Side chains at an antibody interface with a four helix bundle protein

An arginine in a loop was the most distinctive residue of this site on the target, a four helix bundle protein. Around it lay helical leucines, several charged side chains, a proline, a serine and a threonine. The binder was an antibody Fv. Every structure and binding effect here was computed, and none was measured.

Target sequence: MAIHTELPIYKLTYELMLLTMELTKHMPRELKATLGRKLHEECFNLTILVYRANCATAKTPHLDMLLERVQVTELLFRLARDLRAISTGQYSRGFELTDKIGRQGNGWRKHSASSPAAPPSRR

Starting design: VH: QITLKESGPTLVKPTQTLTLTCTFSGFSMSDGEIGLSWIRQPPGKALEWLALIGIFDYVLNNPSLKSRLTVTKDTSKNQVVLTMTNMDPVDTATYYCARDPSDPHFDYWGQGTLVTVSS VL: DIQMTQSPSSLSTSVGDRVTITCRASQGIDNELAWYQQKPGKAPKLLIYEASTLQSGVASRFSGSGSGTDFTFTISSLQPEDVATYFCQQYPSFPLTFGQGTKLEIK

Backbone model:
């Protein structure tokens, strides 16, 4: 079992969390408390789900949830752009990270269904 | 052809409420990508952004004007309406409506309407 | 609020000269900056967005550069019709804010 902080997918979730902290600084005050808070919560959940999947023998339930929350996170970034809480350039930065997390999470899910426990190597 | 035009009173007394209408053509706010802002310019001074309305009638207001502003839209009439309460002589300015295509930089502007606030 | 400071406040130069105007943001705004031209009695006209992207239909003598806090607007060869006031505007942070403007005149 690899230490979860060394996993490529964990590093991506951490980068995403740092990005959301940066973006929230510029949001209108009302949106910080609602949309900003929700973005922080979802990004933290992705990190937790990576940790749980790394520790679990049966990884699929945690990876299915990870993939779902990635899609929710992408929806929140799109809403943030539509509300002008973030710019189109900032949205693209977030989407690049969620896309990578989704692809690696799906690869890990497929690998886990056929063998024990190691997340897929980074591509 | 994209156009915007501001209409409303040009003279308002102190304490009165100003109502301005922006009538636009050549685009639809039903698409959700387009935002529309009210921006004012006191004579000889910098532009000041007042408010933006966009998708789902979501409104962003300039906090310096607190609760004096109300912005609504009527997509069936291609109109956005600004209401500004408790007008004061310092609010004398040319008022513009301007659209943004996705980010709030304004690619089309109305010609503006000068509103003078005096007794 | 992010304050936008323009320099110079006014500029007088000759047709054909290169014109440079600067804009400084009080906080980092990446490349989320626009430049406008405003002629007397007229609404502003968008020239540049994303610091350096030329708006459709705008002459190629206009350009912009910069990122972070320091931005530059350039007219490569001043034309008589370029007499106007020029403004920068930031847009990653609310309230949206404009520079005070640079009045450009011909000697």
């Amino acid at each position: 079992m690899a230490i979860h902080t060394e996993l490529p997918i964990y590093k991506l979730t951490y980068e995403l969390m740092l990005l959301t902290m940066e973006l929230t600084k510029h949001m209108p005050r009302e949106l910080k408390a609602t949309l900003g808070r929700k973005l922080h919560e979802e990004c933290f959940n992705l990190t937790i789900l990576v940790y749980r999947a790394n520790c679990a023998t049966a990884k699929t339930p945690h990876l299915d949830m990870l993939l779902e929350r990635v899609q929710v996170t992408e929806l929140l970034f799109r809403l943030a752009r539509d509300l002008r809480a973030i710019s189109t350039g900032q949205y693209s930065r977030g989407f690049e990270l969620t896309d990578k997390i989704g692809r690696q999470g799906n690869g890990w899910r497929k690998h886990s269904a056929s063998s024990p426990a190691a997340p897929p190597s980074r591509r | 052809q994209i156009t915007l035009k501001e209409s409303g009173p040009t003279l308002v007394k102190p304490t009165q409420t100003l109502t301005l209408t922006c009538t636009f053509s050549g685009f639809s706010m039903s698409d959700g990508e387009i935002g529309l802002s009210w921006i004012r310019q006191p004579p000889g001074k910098a532009l000041e952004w007042l408010a933006l309305i966009g998708i789902f009638d979501y409104v962003l207001n300039n906090p310096s004007l607190k609760s004096r502003l109300t912005v609504t839209k009527d997509t069936s009439k291609n109109q956005v309406v600004l209401t500004m309460t408790n007008m004061d002589p310092v609010d004398t300015a040319t008022y513009y409506c301007a659209r943004d295509p996705s980010d709030p930089h304004f690619d089309y502007w109305g010609q503006g309407t000068l509103v003078t606030v005096s007794s | 609020d992010i304050q936008m400071t323009q320099s110079p406040s006014s500029l007088s130069t000759s047709v054909g000269d290169r014109v440079t105007i600067t804009c400084r943001a009080s906080q980092g705004i990446d490349n989320e900056l626009a430049w406008y031209q405003q002629k007397p009695g007229k609404a502003p006209k968008l020239l540049i967005y994303e610091a350096s992207t030329l708006q459709s239909g705008v002459a190629s003598r206009f350009s912009g550069s910069g990122s972070g806090t320091d931005f530059t607007f350039t007219i490569s060869s001043l034309q008589p019709e370029d007499v106007a006031t020029y403004f920068c505007q930031q847009y990653p942070s609310f309230p949206l804010t404009f520079g005070q403007g640079t009045k450009l005149e011909i000697k």

The prefixes H: and L: mark the binder's heavy and light chains, and unprefixed residues, such as that arginine, Arg84, belong to the target. Numbering is sequential along each chain and follows no antibody scheme.

Trial 1 made the edit H:G35Y in CDR-H1, where the glycine only grazed Arg84. When the tyrosine went into the binder, predicted affinity fell sharply, and the starting design was kept. The variant could not be placed reliably on the target, perhaps because the position had no room for a ring.

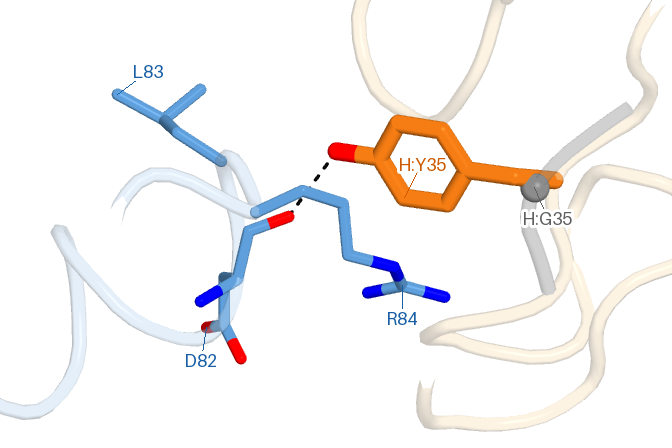
H:G35Y near Asp82, Leu83 and Arg84, with the old residue in gray, the new one in orange and the target's residues in blue. Throughout, dashed lines are the polar contacts of just the one model drawn; the description keeps to bonds found in a majority of the models.

Trial 2 made H:L60Y in CDR-H2, where the leucine rested against Pro28. The predicted effect on binding was favorable, and the edit was carried forward. H:Tyr60 kept the Pro28 contact, reached Arg84 and hydrogen bonded to the backbone of Leu83, although L:Phe94 lost its own contact with Pro28. Tyrosine probably suited the spot because it combined a nonpolar ring with a polar tip.

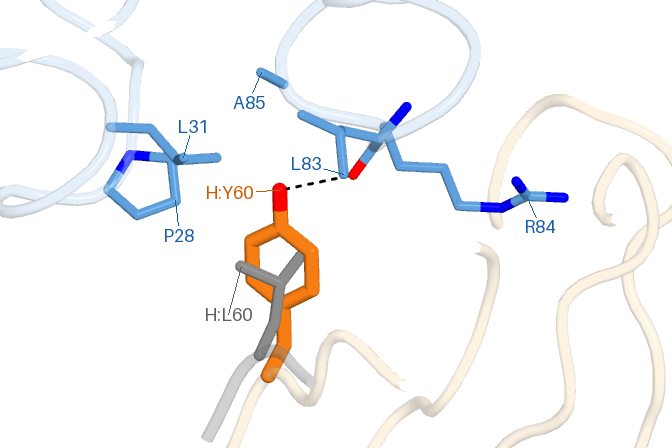
H:L60Y among Pro28, Leu31, Leu83, Arg84 and Ala85.

Trial 3 combined H:I55M in CDR-H2 with L:E32Y in CDR-L1. The isoleucine lay against Asp82 and Leu83, while the glutamate touched Ser87 and hydrogen bonded to it. Of the two, this variant and the best design so far, the better predicted binder was by far the latter. No dependable binding geometry emerged, and the blame could not be divided between the edits.

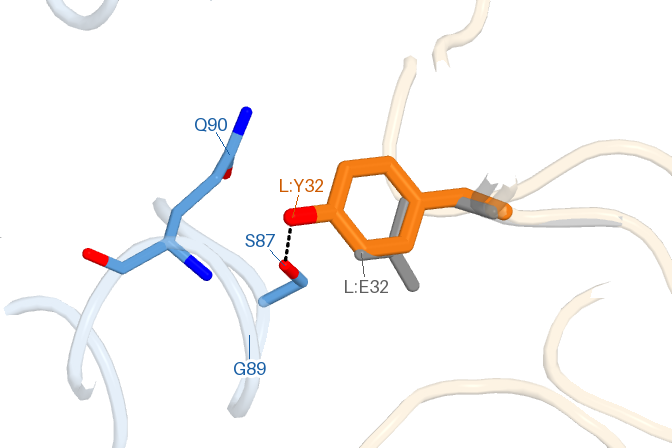
L:E32Y beside Ser87, Gly89 and Gln90.

Trial 4 concerned H:L52D, at a CDR-H2 leucine that leaned on Arg84. This edit worsened predicted binding and was dropped, even though H:Asp52 formed a salt bridge with Arg84. Burying a carboxylate strips it of water, and the new ion pair probably did not repay that cost and the loss of nonpolar contact.

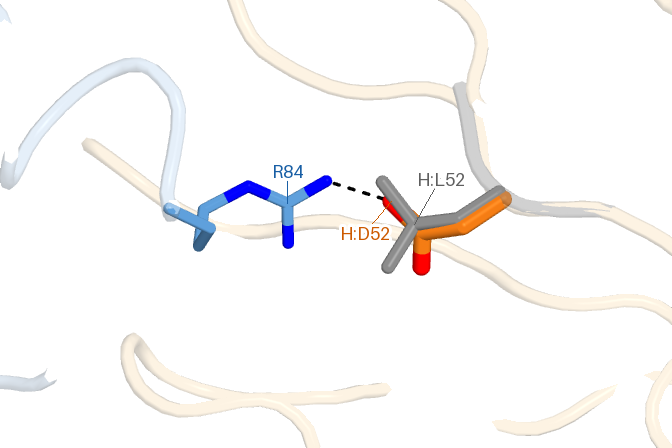
H:L52D next to Arg84.

Trial 5 made H:D100P in CDR-H3, replacing an aspartate that formed a salt bridge with Arg84. Binding was computed for the edit, which hurt it badly and left no trustworthy model of the complex. Proline removed the negative charge and restricted the backbone, and either could have mattered.

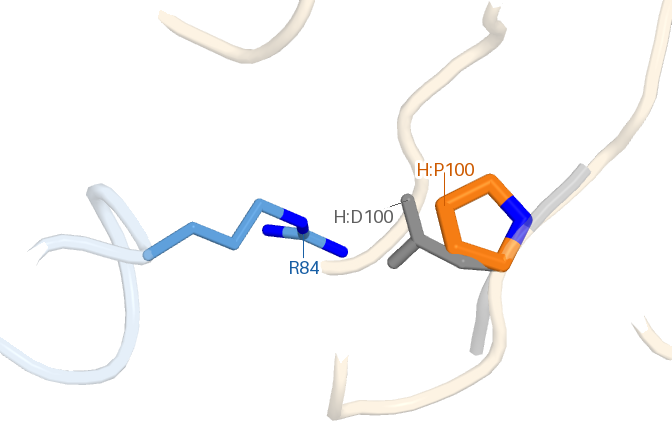
H:D100P near Arg84, with the variant laid onto the earlier design's pose.

Trial 6 paired H:I34W in CDR-H1 with H:D103T in CDR-H3. The isoleucine hardly reached Arg84, whereas the aspartate touched Ser87 and Thr88 and hydrogen bonded to both the side chain and the backbone of Thr88. With both edits in the binder, predicted affinity fell, and neither was kept. The variant's placement was uncertain, so a crowded tryptophan and weakened bonds to Thr88 both remained possible causes.

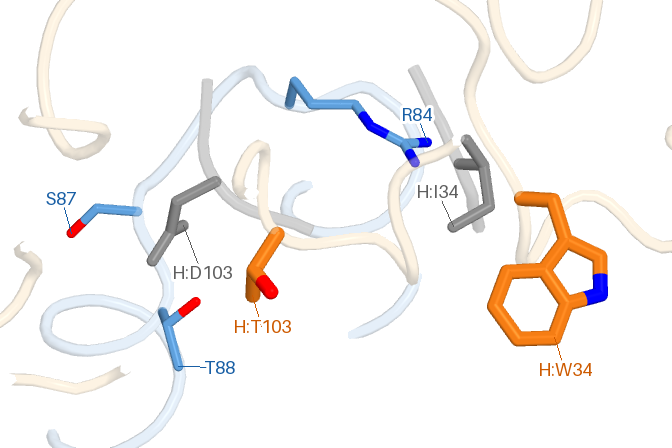
H:D103T and H:I34W with Arg84, Ser87 and Thr88.

Trial 7 made H:Y58E in CDR-H2, where the tyrosine lay across Leu31 and Leu83. The predicted effect was strongly unfavorable for binding, and no clear bound arrangement remained. A charged glutamate was presumably a poor cover for two leucines.

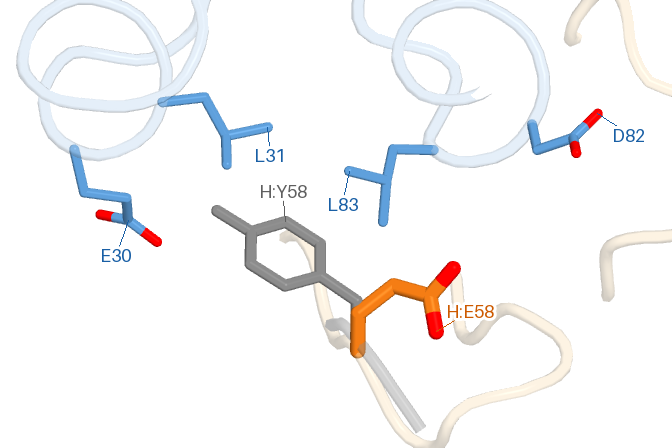
H:Y58E superimposed on the earlier design's pose, near Glu30, Leu31, Asp82 and Leu83.

Trial 8 made H:D103A alone, at the aspartate that bonded to Thr88 and touched Ser87. Between this variant and the best design so far, the prediction favored the latter by a wide margin. The new contacts could not be established, but a methyl side chain cannot form hydrogen bonds, which suggested that those to Thr88 mattered.

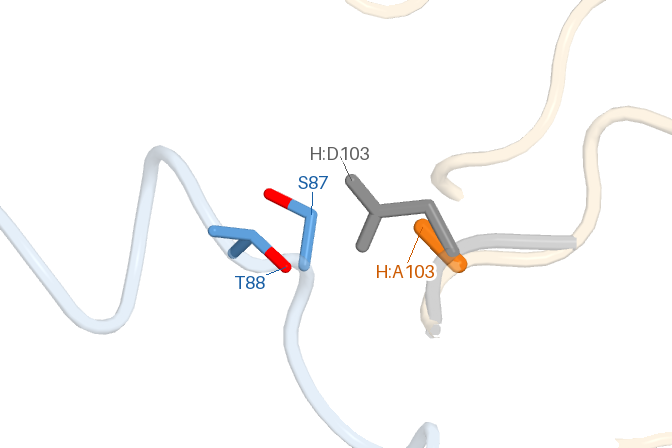
H:D103A beside Ser87 and Thr88, overlaid on the earlier design's pose.

Trial 9 brought together H:G35E in CDR-H1 and H:P104Y in CDR-H3, at two residues that only brushed Arg84. The pair greatly worsened predicted binding and gave no settled pose. Neither edit was isolated, although the result agreed with trial 1 in suggesting little space around H:Gly35.

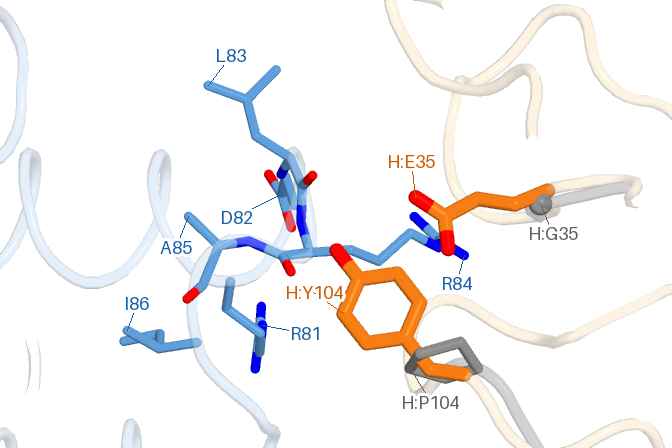
H:P104Y and H:G35E laid onto the earlier design's pose, along the target stretch from Arg81 to Ile86.

Trial 10 joined L:E32Y with L:P92K in CDR-L3. The glutamate hydrogen bonded to Ser87, and the proline made marginal contact with Gln90. When binding was modelled, the edits hurt it severely, and the complex was poorly defined. Trial 3 shared L:E32Y, which cast suspicion on that edit, but it was never tried alone.

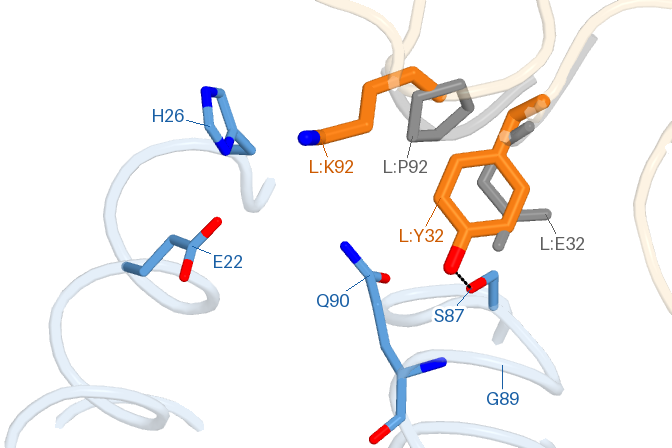
L:E32Y and L:P92K with Glu22, His26, Ser87, Gly89 and Gln90.

Trial 11 made H:Y58L, again at the tyrosine over Leu31 and Leu83. When leucine was put there, predicted affinity fell, though less than with glutamate. No reliable contacts could be read. Nonpolar character alone seemed insufficient, perhaps because leucine lacked the reach and flat face of a ring.

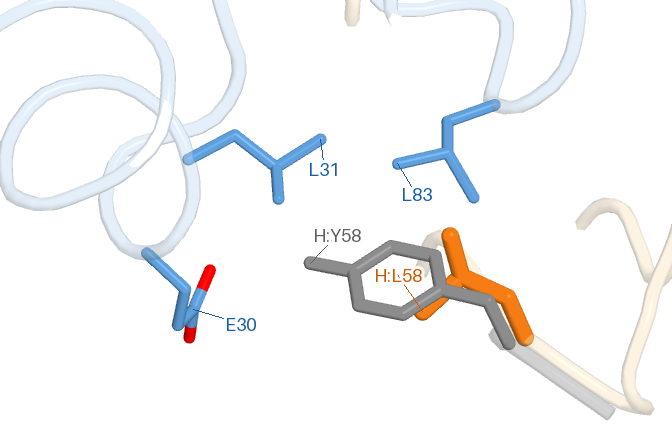
H:Y58L near Glu30, Leu31 and Leu83.

Trial 12 made H:P101Y in CDR-H3, on a design that still carried only H:L60Y. The proline scarcely met Arg84. The computed effect was favorable for binding, and the variant became the best design so far. H:Tyr101 also scarcely met Arg84, but H:Glu33 gained a salt bridge with Arg81. Meanwhile H:Ser102 lost its hydrogen bond to Thr88, and H:Asp103 and L:Glu32 lost their packing against Ser87. The loop may have shifted, but these contacts did not clearly explain the gain.

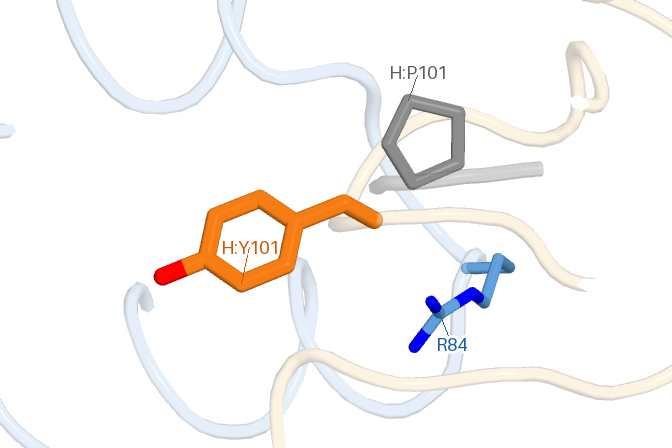
H:P101Y shown with Arg84.

Trial 13 made H:V59I in CDR-H2, at a valine with no consistent target contact. Of the two designs, the best design so far was much the better predicted binder. The variant had no convincing pose, and the contacts offered no explanation. One added carbon might have disturbed the neighboring H:Tyr58 and H:Tyr60.

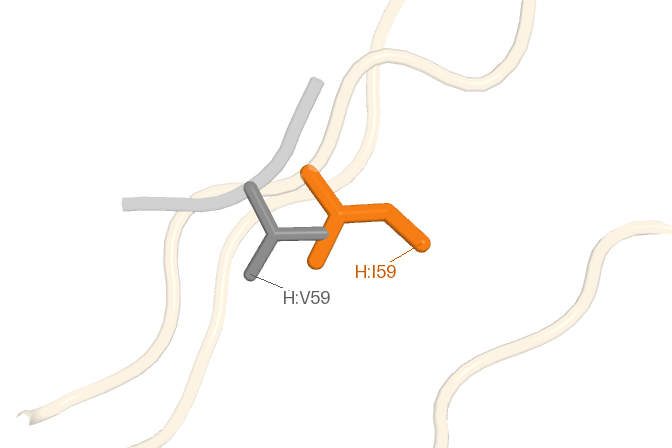
H:V59I, with no target residue close enough to be drawn.

Trial 14 combined H:E33R in CDR-H1 with H:G54V in CDR-H2. The glutamate lay against Arg81 in a salt bridge, sat near the like-charged Asp82 and made a backbone hydrogen bond to Arg84. The glycine had no lasting contact. Together the edits improved predicted binding, and both were carried forward. H:Val54 nestled against Leu83 and Arg84, while H:Arg33 kept the backbone bond and still touched Arg81, now as a like charge. Elsewhere H:Ser102 gained a backbone hydrogen bond to Arg84, and H:Pro104 lost its packing there. The valine's new surface or relief of the repulsion with Asp82 may have outweighed the lost salt bridge, but neither edit could be credited alone.

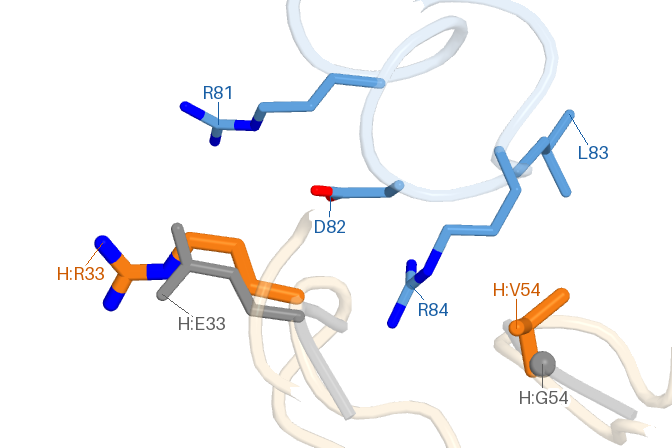
H:E33R and H:G54V with Arg81, Asp82, Leu83 and Arg84.

Trial 15 paired H:Y58W with H:S102Q in CDR-H3. The tyrosine covered Leu31 and Leu83, and the serine touched Arg81 and made a backbone hydrogen bond to Arg84. Binding was computed for the pair, which neither helped nor hurt appreciably, so neither edit was kept. Both new residues preserved those contacts. H:Trp58 also reached Glu30, H:Leu52 gained contact with Arg84, and H:Arg33 moved off Arg81. Another aromatic ring seemed tolerable, although opposing effects could have cancelled.

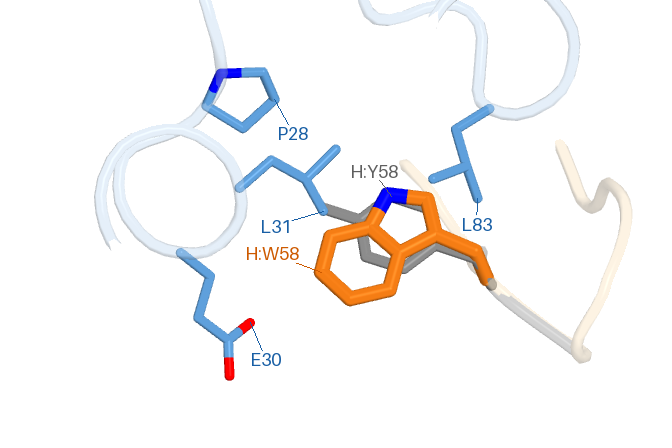
H:Y58W among Pro28, Glu30, Leu31 and Leu83.

Trial 16 made H:S102K, at the same serine beside Arg81 and Arg84. When lysine was put into the binder, predicted affinity rose, and the edit was kept. H:Lys102 retained the backbone bond to Arg84 and lay against Arg81 despite their like charges, while H:Arg33 no longer sat against Arg81. The long lysine chain may have packed better, but one repulsion replaced another, and the contacts left the reason unclear.

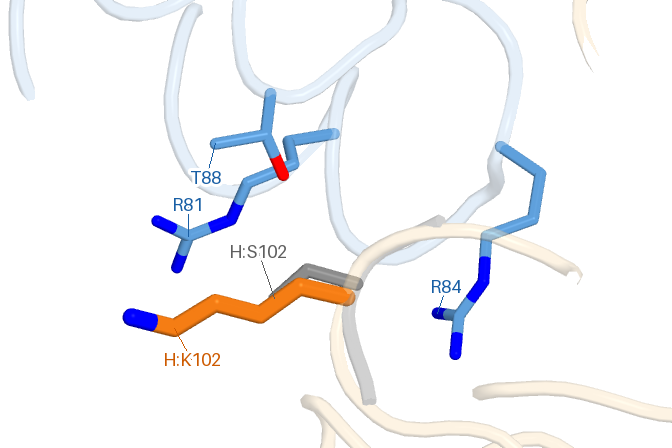
H:S102K near Arg81, Arg84 and Thr88.

The best design overall carried H:E33R, H:G54V, H:L60Y, H:P101Y and H:S102K. It was predicted to bind far better than the starting design, and its interface was modelled with confidence.

Final design: VH: QITLKESGPTLVKPTQTLTLTCTFSGFSMSDGRIGLSWIRQPPGKALEWLALIVIFDYVYNNPSLKSRLTVTKDTSKNQVVLTMTNMDPVDTATYYCARDYKDPHFDYWGQGTLVTVSS VL: DIQMTQSPSSLSTSVGDRVTITCRASQGIDNELAWYQQKPGKAPKLLIYEASTLQSGVASRFSGSGSGTDFTFTISSLQPEDVATYFCQQYPSFPLTFGQGTKLEIK

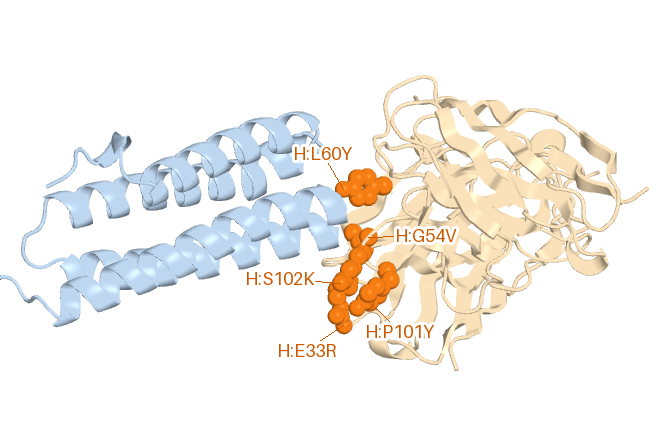
The whole final complex, with the target in pale blue, the binder in pale orange and the side chains that differ from the start as orange spheres.

The predictions favored a binder that surrounded Arg84. H:Asp100 supplied the negative charge, H:Arg33 and H:Lys102 made backbone hydrogen bonds, and H:Leu52, H:Val54, H:Tyr60 and L:Phe94 provided nonpolar walls, with H:Tyr60 also bonding to the backbone of Leu83 and Arg84. The target's leucines were met by hydrophobic side chains: H:Ile55 on Leu83, H:Phe56 on Leu79, and the ring of H:Tyr58 over Leu31 and Leu83, with a hydrogen bond to Glu30. At the polar edge, the favored design kept the hydrogen bonding carboxylates of H:Asp103 at Thr88 and L:Glu32 at Ser87.

The predictions disfavored an acid in place of H:Leu52, proline in place of H:Asp100, bulk at H:Gly35, loss of the ring at H:Tyr58, loss of the polar group at H:Asp103, and even isoleucine for H:Val59. Charge pairing alone was a poor guide, since an added salt bridge to Arg84 accompanied a predicted loss, while a like charge beside Arg81 was tolerated.